Scientist: The target is steroid delta-isomerase from Pseudomonadota, and the starting design is an 80-residue minibinder.

Target sequence: MPDPKLMEAAVHAYVAAFAAGSADAVAAIYAENATVEDPIGSPVHTGREAVRAFYAESMKTGAKLTLEGPVRIAGDYAVFPFSVHLDYGGGPKRIDVIDTFRFDEANKVVEMRAFWGPSNMHGF

Starting design: MTRAEYREELEAYITVILSLYLDVKRLKEAGAPEENIRFDTAAFGILTSLLATGLGKLEAHFSPEEVERFARRLLAELEQ

In silico complex, binder last:
């Protein structure tokens, strides 16, 4: 049974993993059979190794995350707003994102979906 | 969605991708350090890949010639 306190802690661990640039730390919050869909509508990454590889690639942007409000807990879901900060030669860039995490009984994320598109991209 | 609405959304995708392309081009032209060029080049590739499915769905509503025309106009606007 997922514990709301551990579910919220996983969201903070997710943010901290990007601050550390650690794909292994992100992968650690996921179940072995987890899926990631980022952004929504994209091909789904299935399994912890595919998920680690996805984050290892995306972290090459240098992305840093900032939570933009409280984590919402509902049943086995955590839903949270955050911004992605990128800093390139063209100046600072920001993407506003909402993620959903669905947890299993061991408090691992089994499904992640990220909601964003061009209307959420600023400084580009 | 109307065809005009599809075009507006398609142009939002193209604009972001072209802006990232121009950021890389500008760094190369300025002789920026190779590390900075590498970071911007990685960002261009990664973000383009993340946007690719949405872009492809919108492009399907237009001919390749139309999409190329939209992109050329947007590029000219961004370079001003």

How does the binder sit?

Colleague: Two helices face the target. On the first, binder Tyr13, Val16 and Leu20 cover target Pro118, Met121 and Phe124, while binder Asp23 pairs with target Lys93. The second runs from the target's Tyr88 loop to its Pro39, Phe54 and Trp116. All structures and outcomes here are computed, so each verdict reflects a predicted interface rather than a measured affinity.

Scientist: Take isoleucine 46 to methionine, on the second helix. The isoleucine rests against target Glu57, Lys60 and Thr61. True or false: this mutant would outperform the starting design.

Colleague: False, the two are predicted to roughly tie. Methionine keeps target Glu57 and Thr61, leaves Lys60 and reaches Phe54 and Ser58. The flexible chain seems to trade one patch for another. The start remains the incumbent, the best design so far, on which each mutant is built.

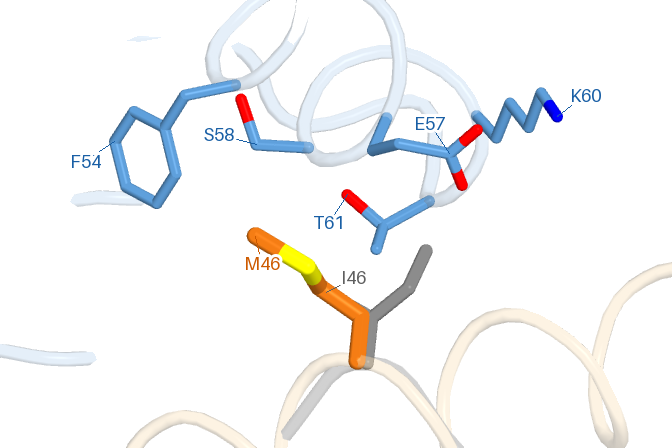
Isoleucine 46 to methionine, with the old side chain gray, the new one orange, and target Phe54, Glu57, Ser58, Lys60 and Thr61 blue. In every panel, a dashed line is a polar contact in that particular model; the text goes by what most predictions agree on, which may be fewer bonds.

Scientist: On the first helix, binder Tyr13 lies against target Pro118. What's the binding verdict on tyrosine 13 to valine?

Colleague: Unfavorable: much weaker predicted binding, and the binder cannot be placed reliably. Aromatic rings stack well on proline, and valine is probably too short to offer a comparable surface.

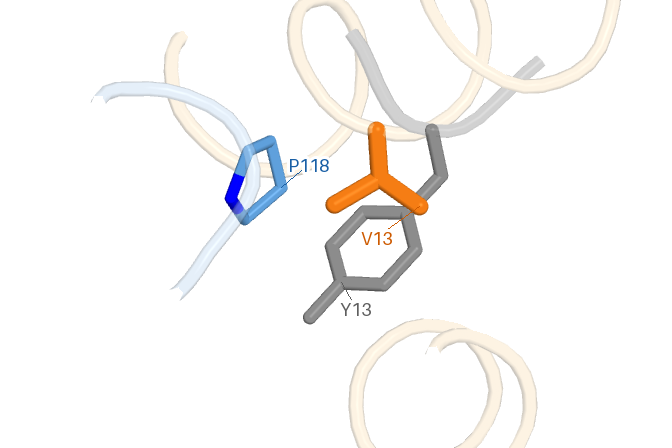
Tyrosine 13 to valine, beside target Pro118.

Scientist: Binder Leu51, on the second helix, touches target Trp116 and Met121. Does leucine 51 to glycine reduce binding?

Colleague: Yes, the prediction is a sharp reduction, with no dependable bound arrangement. Glycine removes the side chain covering those hydrophobic residues and tends to loosen helices, and either effect could be responsible.

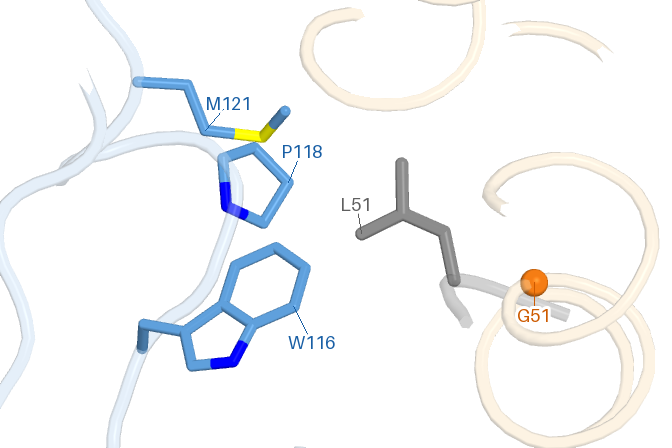
Leucine 51 to glycine, overlaid on the incumbent's pose, with target Trp116, Pro118 and Met121.

Scientist: Binder Asp23 forms a salt bridge with target Lys93. How does the mutant with aspartate 23 to leucine bind compared with the incumbent?

Colleague: Far more weakly, according to the prediction, and its position on the target becomes uncertain. Leucine cannot pair with lysine's positive charge, so losing that polar link is the likely cause.

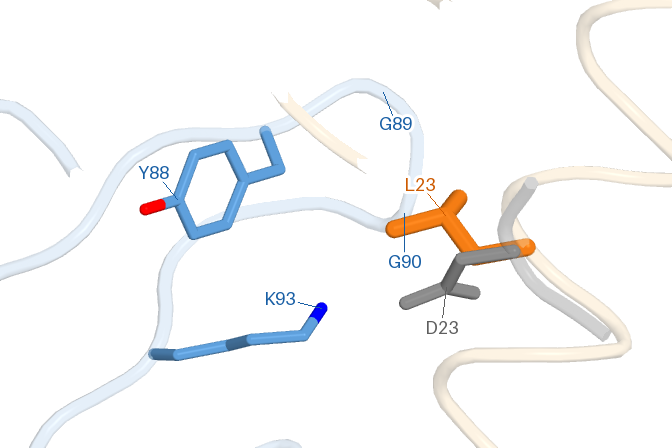
Aspartate 23 to leucine, overlaid on the incumbent's pose, with target Tyr88, Gly89, Gly90 and Lys93.

Scientist: On the second helix, binder Leu50 nestles against target Pro39, Phe54 and Trp116. Would you expect leucine 50 to glutamine to help engagement?

Colleague: Yes, it is predicted to help. Glutamine keeps those neighbors and adds hydrogen bonds to the side chain and backbone of target Asp38. Its amide apparently satisfies polar groups in an otherwise greasy site. Elsewhere, binder Asp40 gains a hydrogen bond to the backbone of target Gly90, and binder Ala42 meets target Lys60 and Thr61, while binder Ile46 leaves target Glu57 and Thr61. This mutant becomes the incumbent.

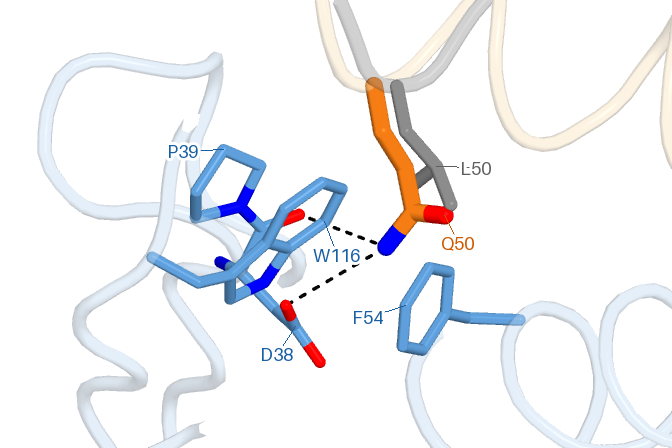
Leucine 50 to glutamine, among target Asp38, Pro39, Phe54 and Trp116.

Scientist: Is binding gained or reduced with tyrosine 13 to phenylalanine, at the contact with target Pro118?

Colleague: Reduced, and heavily, in the prediction. The ring still meets target Pro118, but binder Val16 loses target Phe124, and binder Asp23 and Asp40 lose their contacts with target Gly90. The missing hydroxyl may help seat the binder, though no hydrogen bond to the target explains its importance.

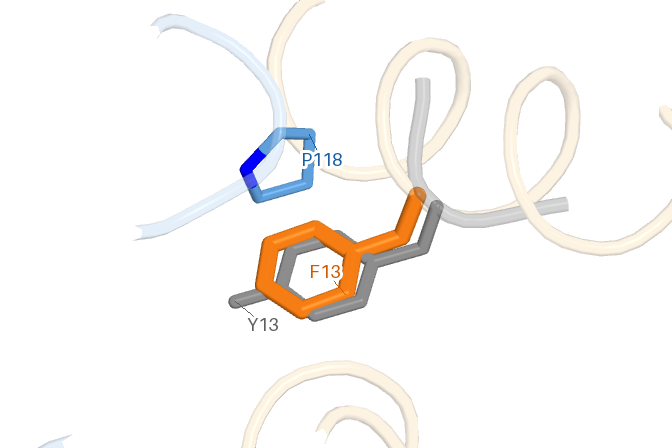
Tyrosine 13 to phenylalanine, beside target Pro118.

Scientist: Binder Val16 sits against target Met121 and Phe124. True or false: valine 16 to leucine would beat the incumbent.

Colleague: False, it is predicted to fall far behind. Leucine keeps both partners and adds target Pro118, while binder Asp23 slips off target Gly90. Extra bulk may nudge the first helix out of place, so touching more residues need not mean fitting better.

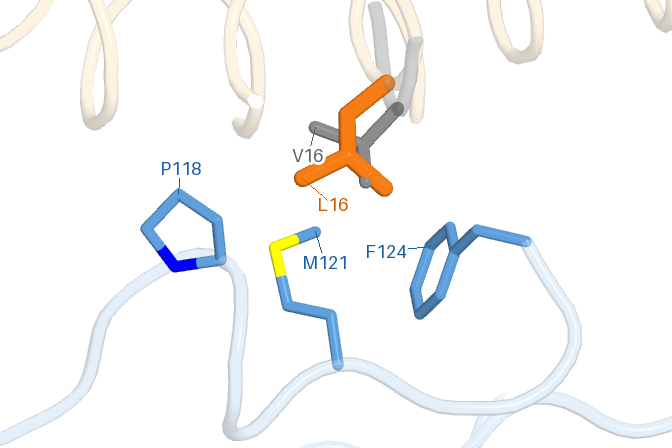
Valine 16 to leucine, with target Pro118, Met121 and Phe124.

Scientist: Early in the second helix, binder Phe39 leans on target Tyr88. What's the verdict on phenylalanine 39 to alanine?

Colleague: Favorable: stronger predicted binding. Alanine still touches target Tyr88, so the contacts don't explain the gain; perhaps the large ring crowds the loop. The new incumbent carries Ala39 along with Gln50.

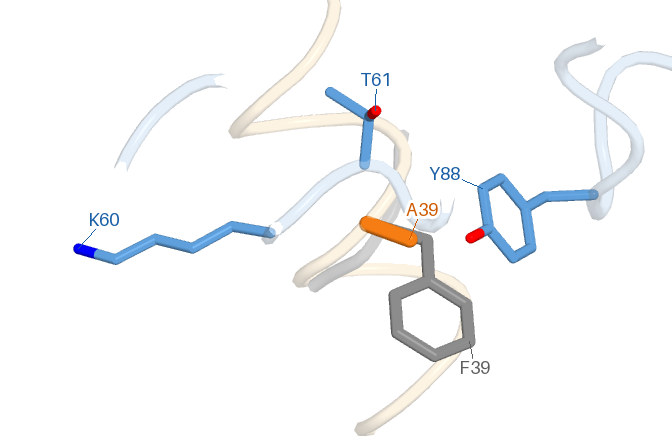
Phenylalanine 39 to alanine, with target Lys60, Thr61 and Tyr88.

Scientist: Now pair tyrosine 13 to alanine with leucine 27 to tyrosine, both on the first helix. The old residues touch target Pro118 and Gly89, respectively. Does this reduce binding?

Colleague: Yes, predicted binding drops steeply. Binder Ala13 still meets target Pro118, while binder Tyr27 only grazes target Gly89. Losing Tyr13 is a plausible cause, given the single replacements there, but the effect of Tyr27 can't be separated out.

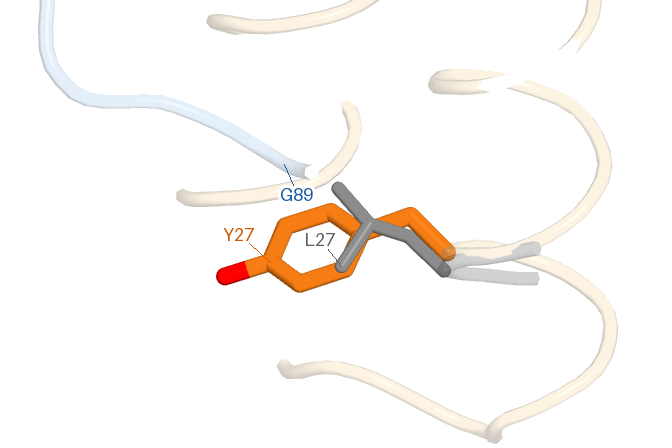
Leucine 27 to tyrosine, beside target Gly89.

Scientist: Binder Leu20 covers target Phe124. Describe how leucine 20 to aspartate compares with the incumbent.

Colleague: It is modelled as binding much more weakly. Aspartate finds no lasting contact with the target, and contacts along the second helix rearrange. A short, charged side chain is probably a poor partner for an exposed aromatic ring, and is costly to shield from water.

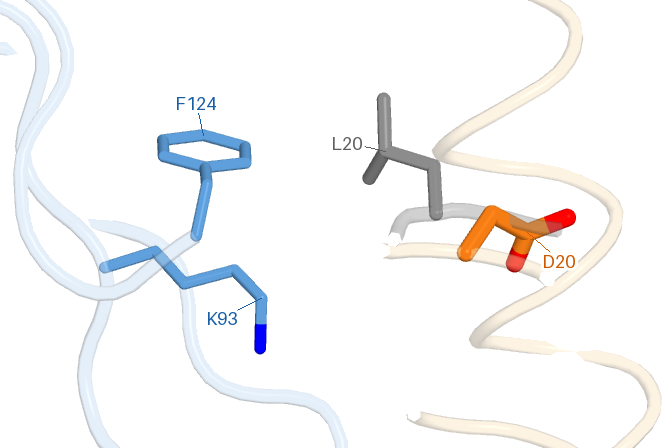
Leucine 20 to aspartate, with target Lys93 and Phe124.

Scientist: In the incumbent, Asp23 touches target Gly90 as well as pairing with Lys93. Would you expect aspartate 23 to glutamate to help?

Colleague: No, predicted engagement is about the same, so the aspartate stays. Glutamate preserves both contacts and adds a hydrogen bond to the backbone of target Gly90, while packing elsewhere is partly gained and partly lost. Keeping the negative charge seems to matter more than chain length.

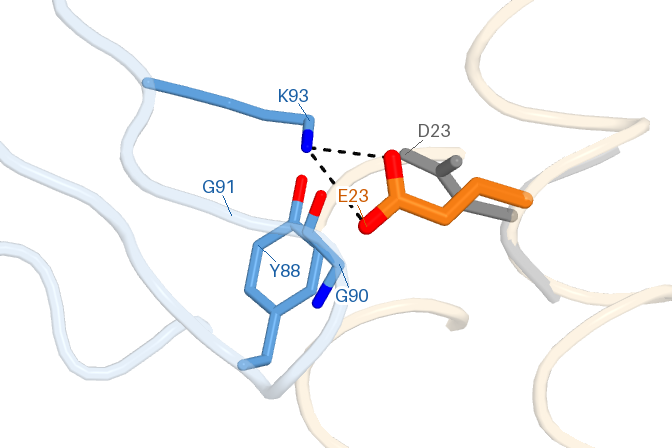
Aspartate 23 to glutamate, with target Tyr88, Gly90, Gly91 and Lys93.

Scientist: Consider valine 16 to tyrosine together with leucine 27 to tryptophan. The valine contacts target Met121 and Phe124, and the leucine target Gly89. Is binding gained or reduced?

Colleague: Reduced, by a wide predicted margin. Both rings keep the old partners, and the tryptophan adds target Tyr88, but the binder shifts and its Leu47 loses target Trp116. The bulk probably forces a poorer fit. That agrees with leucine at position 16, although neither replacement is isolated here.

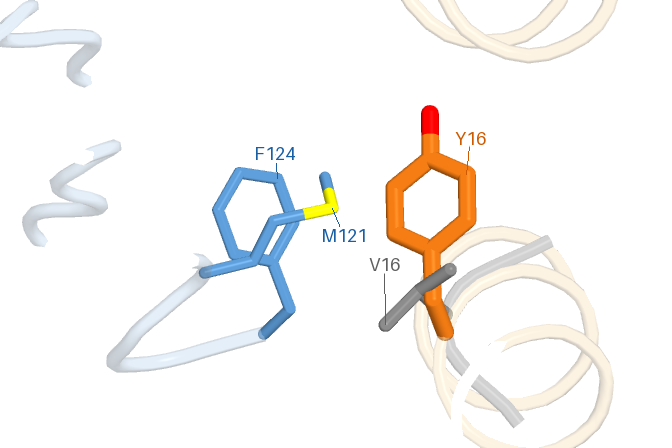
Valine 16 to tyrosine, with target Met121 and Phe124.

Scientist: Binder Ala39 and Asp40 both touch target Tyr88, and the aspartate hydrogen-bonds to the backbone of target Gly90. True or false: alanine 39 to lysine plus aspartate 40 to leucine would outperform the incumbent.

Colleague: True, it is predicted to bind better, and both replacements carry forward. The lysine turns to target Thr61, and the leucine lies on target Tyr88 without the old hydrogen bond. Binder Asn36 and Ala43 pick up target Tyr88 and Thr61, respectively, though some packing is lost elsewhere. A nonpolar neighbor may suit the target's tyrosine ring, but the credit belongs to the pair.

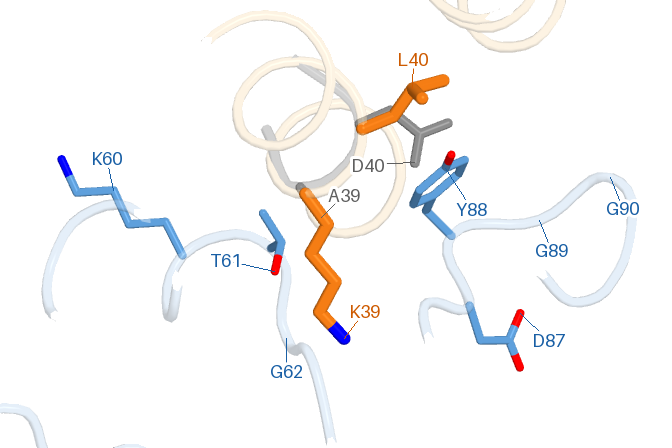
Alanine 39 to lysine and aspartate 40 to leucine, with target residues including Thr61, Tyr88 and Gly90.

Scientist: Binder Leu27 now only brushes target Tyr88. What's the verdict on leucine 27 to isoleucine?

Colleague: Indifferent: no real change in predicted binding, and the incumbent stands. Isoleucine skims target Gly90 instead. With such marginal contact, swapping similar side chains probably matters little.

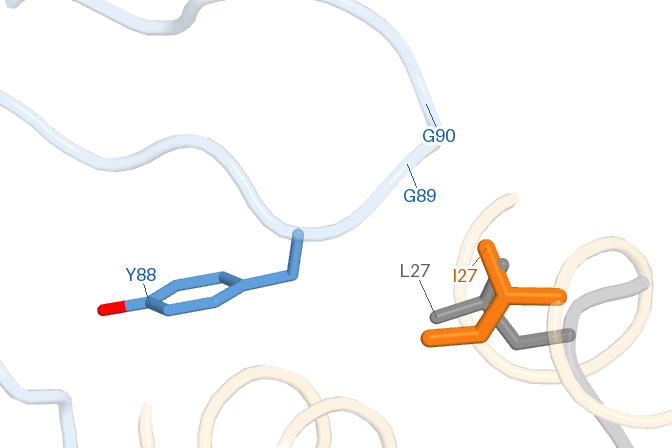
Leucine 27 to isoleucine, with target Tyr88, Gly89 and Gly90.

Scientist: Binder Asp23 makes only faint contact with target Lys93 in this incumbent. Does aspartate 23 to valine reduce binding?

Colleague: Yes, the computed loss is large, and no convincing complex emerges. With leucine also poor and glutamate tolerated, this position appears to need a carboxylate, even when one model shows little contact there.

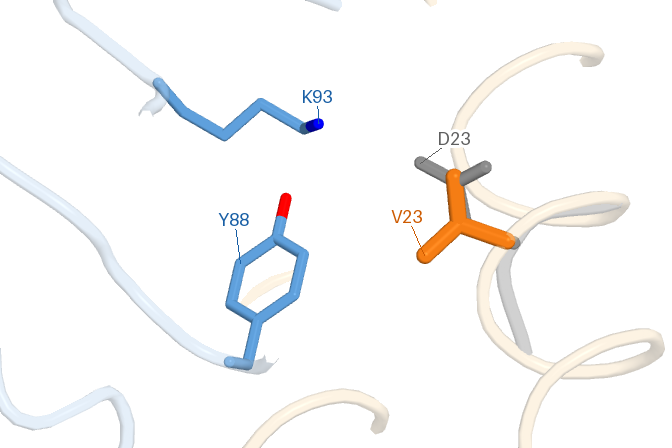
Aspartate 23 to valine, overlaid on the incumbent's pose, with target Tyr88 and Lys93.

Scientist: On the first helix, binder Arg3 has no consistent contact with the target, and binder Ala12 just reaches target Pro118. How does arginine 3 to lysine with alanine 12 to glycine compare?

Colleague: It is expected to bind much as the incumbent does, so neither replacement is kept. The lysine also lacks a steady partner, and the glycine stays at the fringe of target Pro118. Both positions look peripheral.

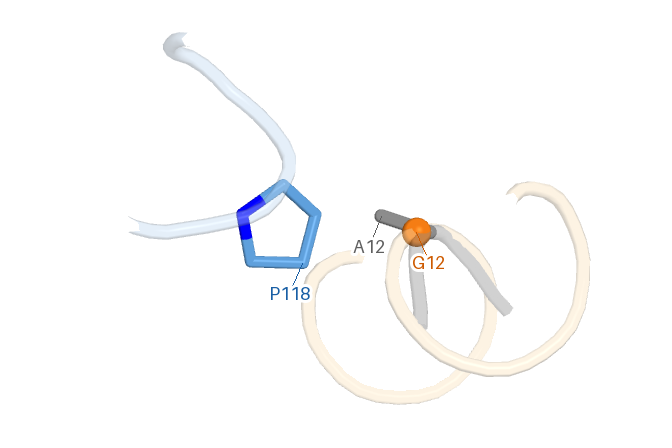
Alanine 12 to glycine, beside target Pro118.

Scientist: Binder Leu40 rests on target Tyr88. Would you expect leucine 40 to alanine to help?

Colleague: Yes, the prediction says it should, and this mutant becomes the incumbent. Alanine still touches target Tyr88, which now forms a hydrogen bond with binder Asp23. Binder Val16 and Ser19 also gain contact with target Phe124. The smaller side chain may let both helices settle more snugly around the loop.

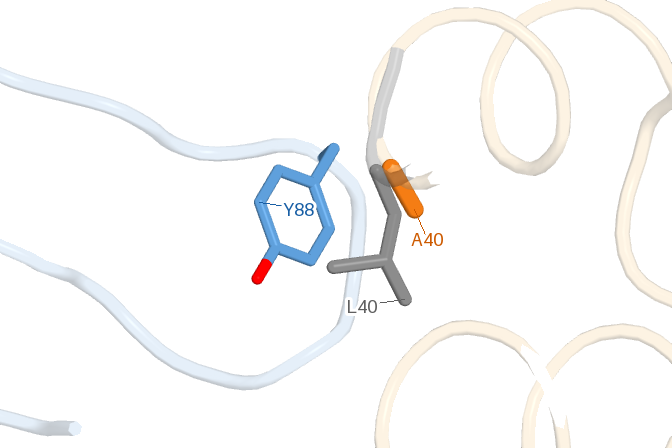
Leucine 40 to alanine, beside target Tyr88.

Scientist: Which design ranks highest overall?

Colleague: The one with phenylalanine 39 to lysine, aspartate 40 to alanine and leucine 50 to glutamine relative to the start. It is predicted to bind far better than the starting design, and its interface is modelled with confidence.

Its sequence: MTRAEYREELEAYITVILSLYLDVKRLKEAGAPEENIRKATAAFGILTSQLATGLGKLEAHFSPEEVERFARRLLAELEQ

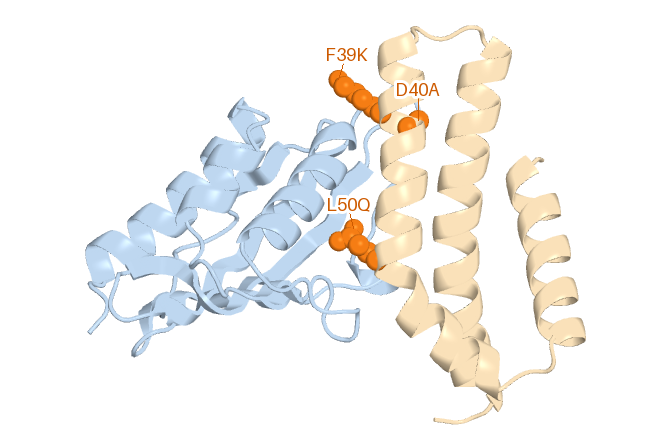
The whole final complex, with the target pale blue, the binder pale orange and the side chains that differ from the start as orange spheres.

Scientist: So what does this target want from a binder?

Colleague: On the binder's first helix, the predictions favor tyrosine at 13 against target Pro118, a compact valine at 16 and a hydrophobic leucine at 20 over the target's Met121 and Phe124 patch, and an acidic residue at 23 near target Lys93 and Tyr88.

On the second, they favor glutamine at 50 to hydrogen-bond with target Asp38, and leucine at 51 over target Trp116 and Met121. Beside target Tyr88, less bulk seems preferable: alanine beats leucine at 40 and phenylalanine at 39. Lysine at 39, turned toward target Thr61, also fits, though it is never assessed alone.

They argue against replacing binder Tyr13, even with phenylalanine, enlarging position 16, putting aspartate at 20, making 23 hydrophobic or cutting 51 back to glycine. Similar hydrophobic side chains at 27 and 46 make little predicted difference.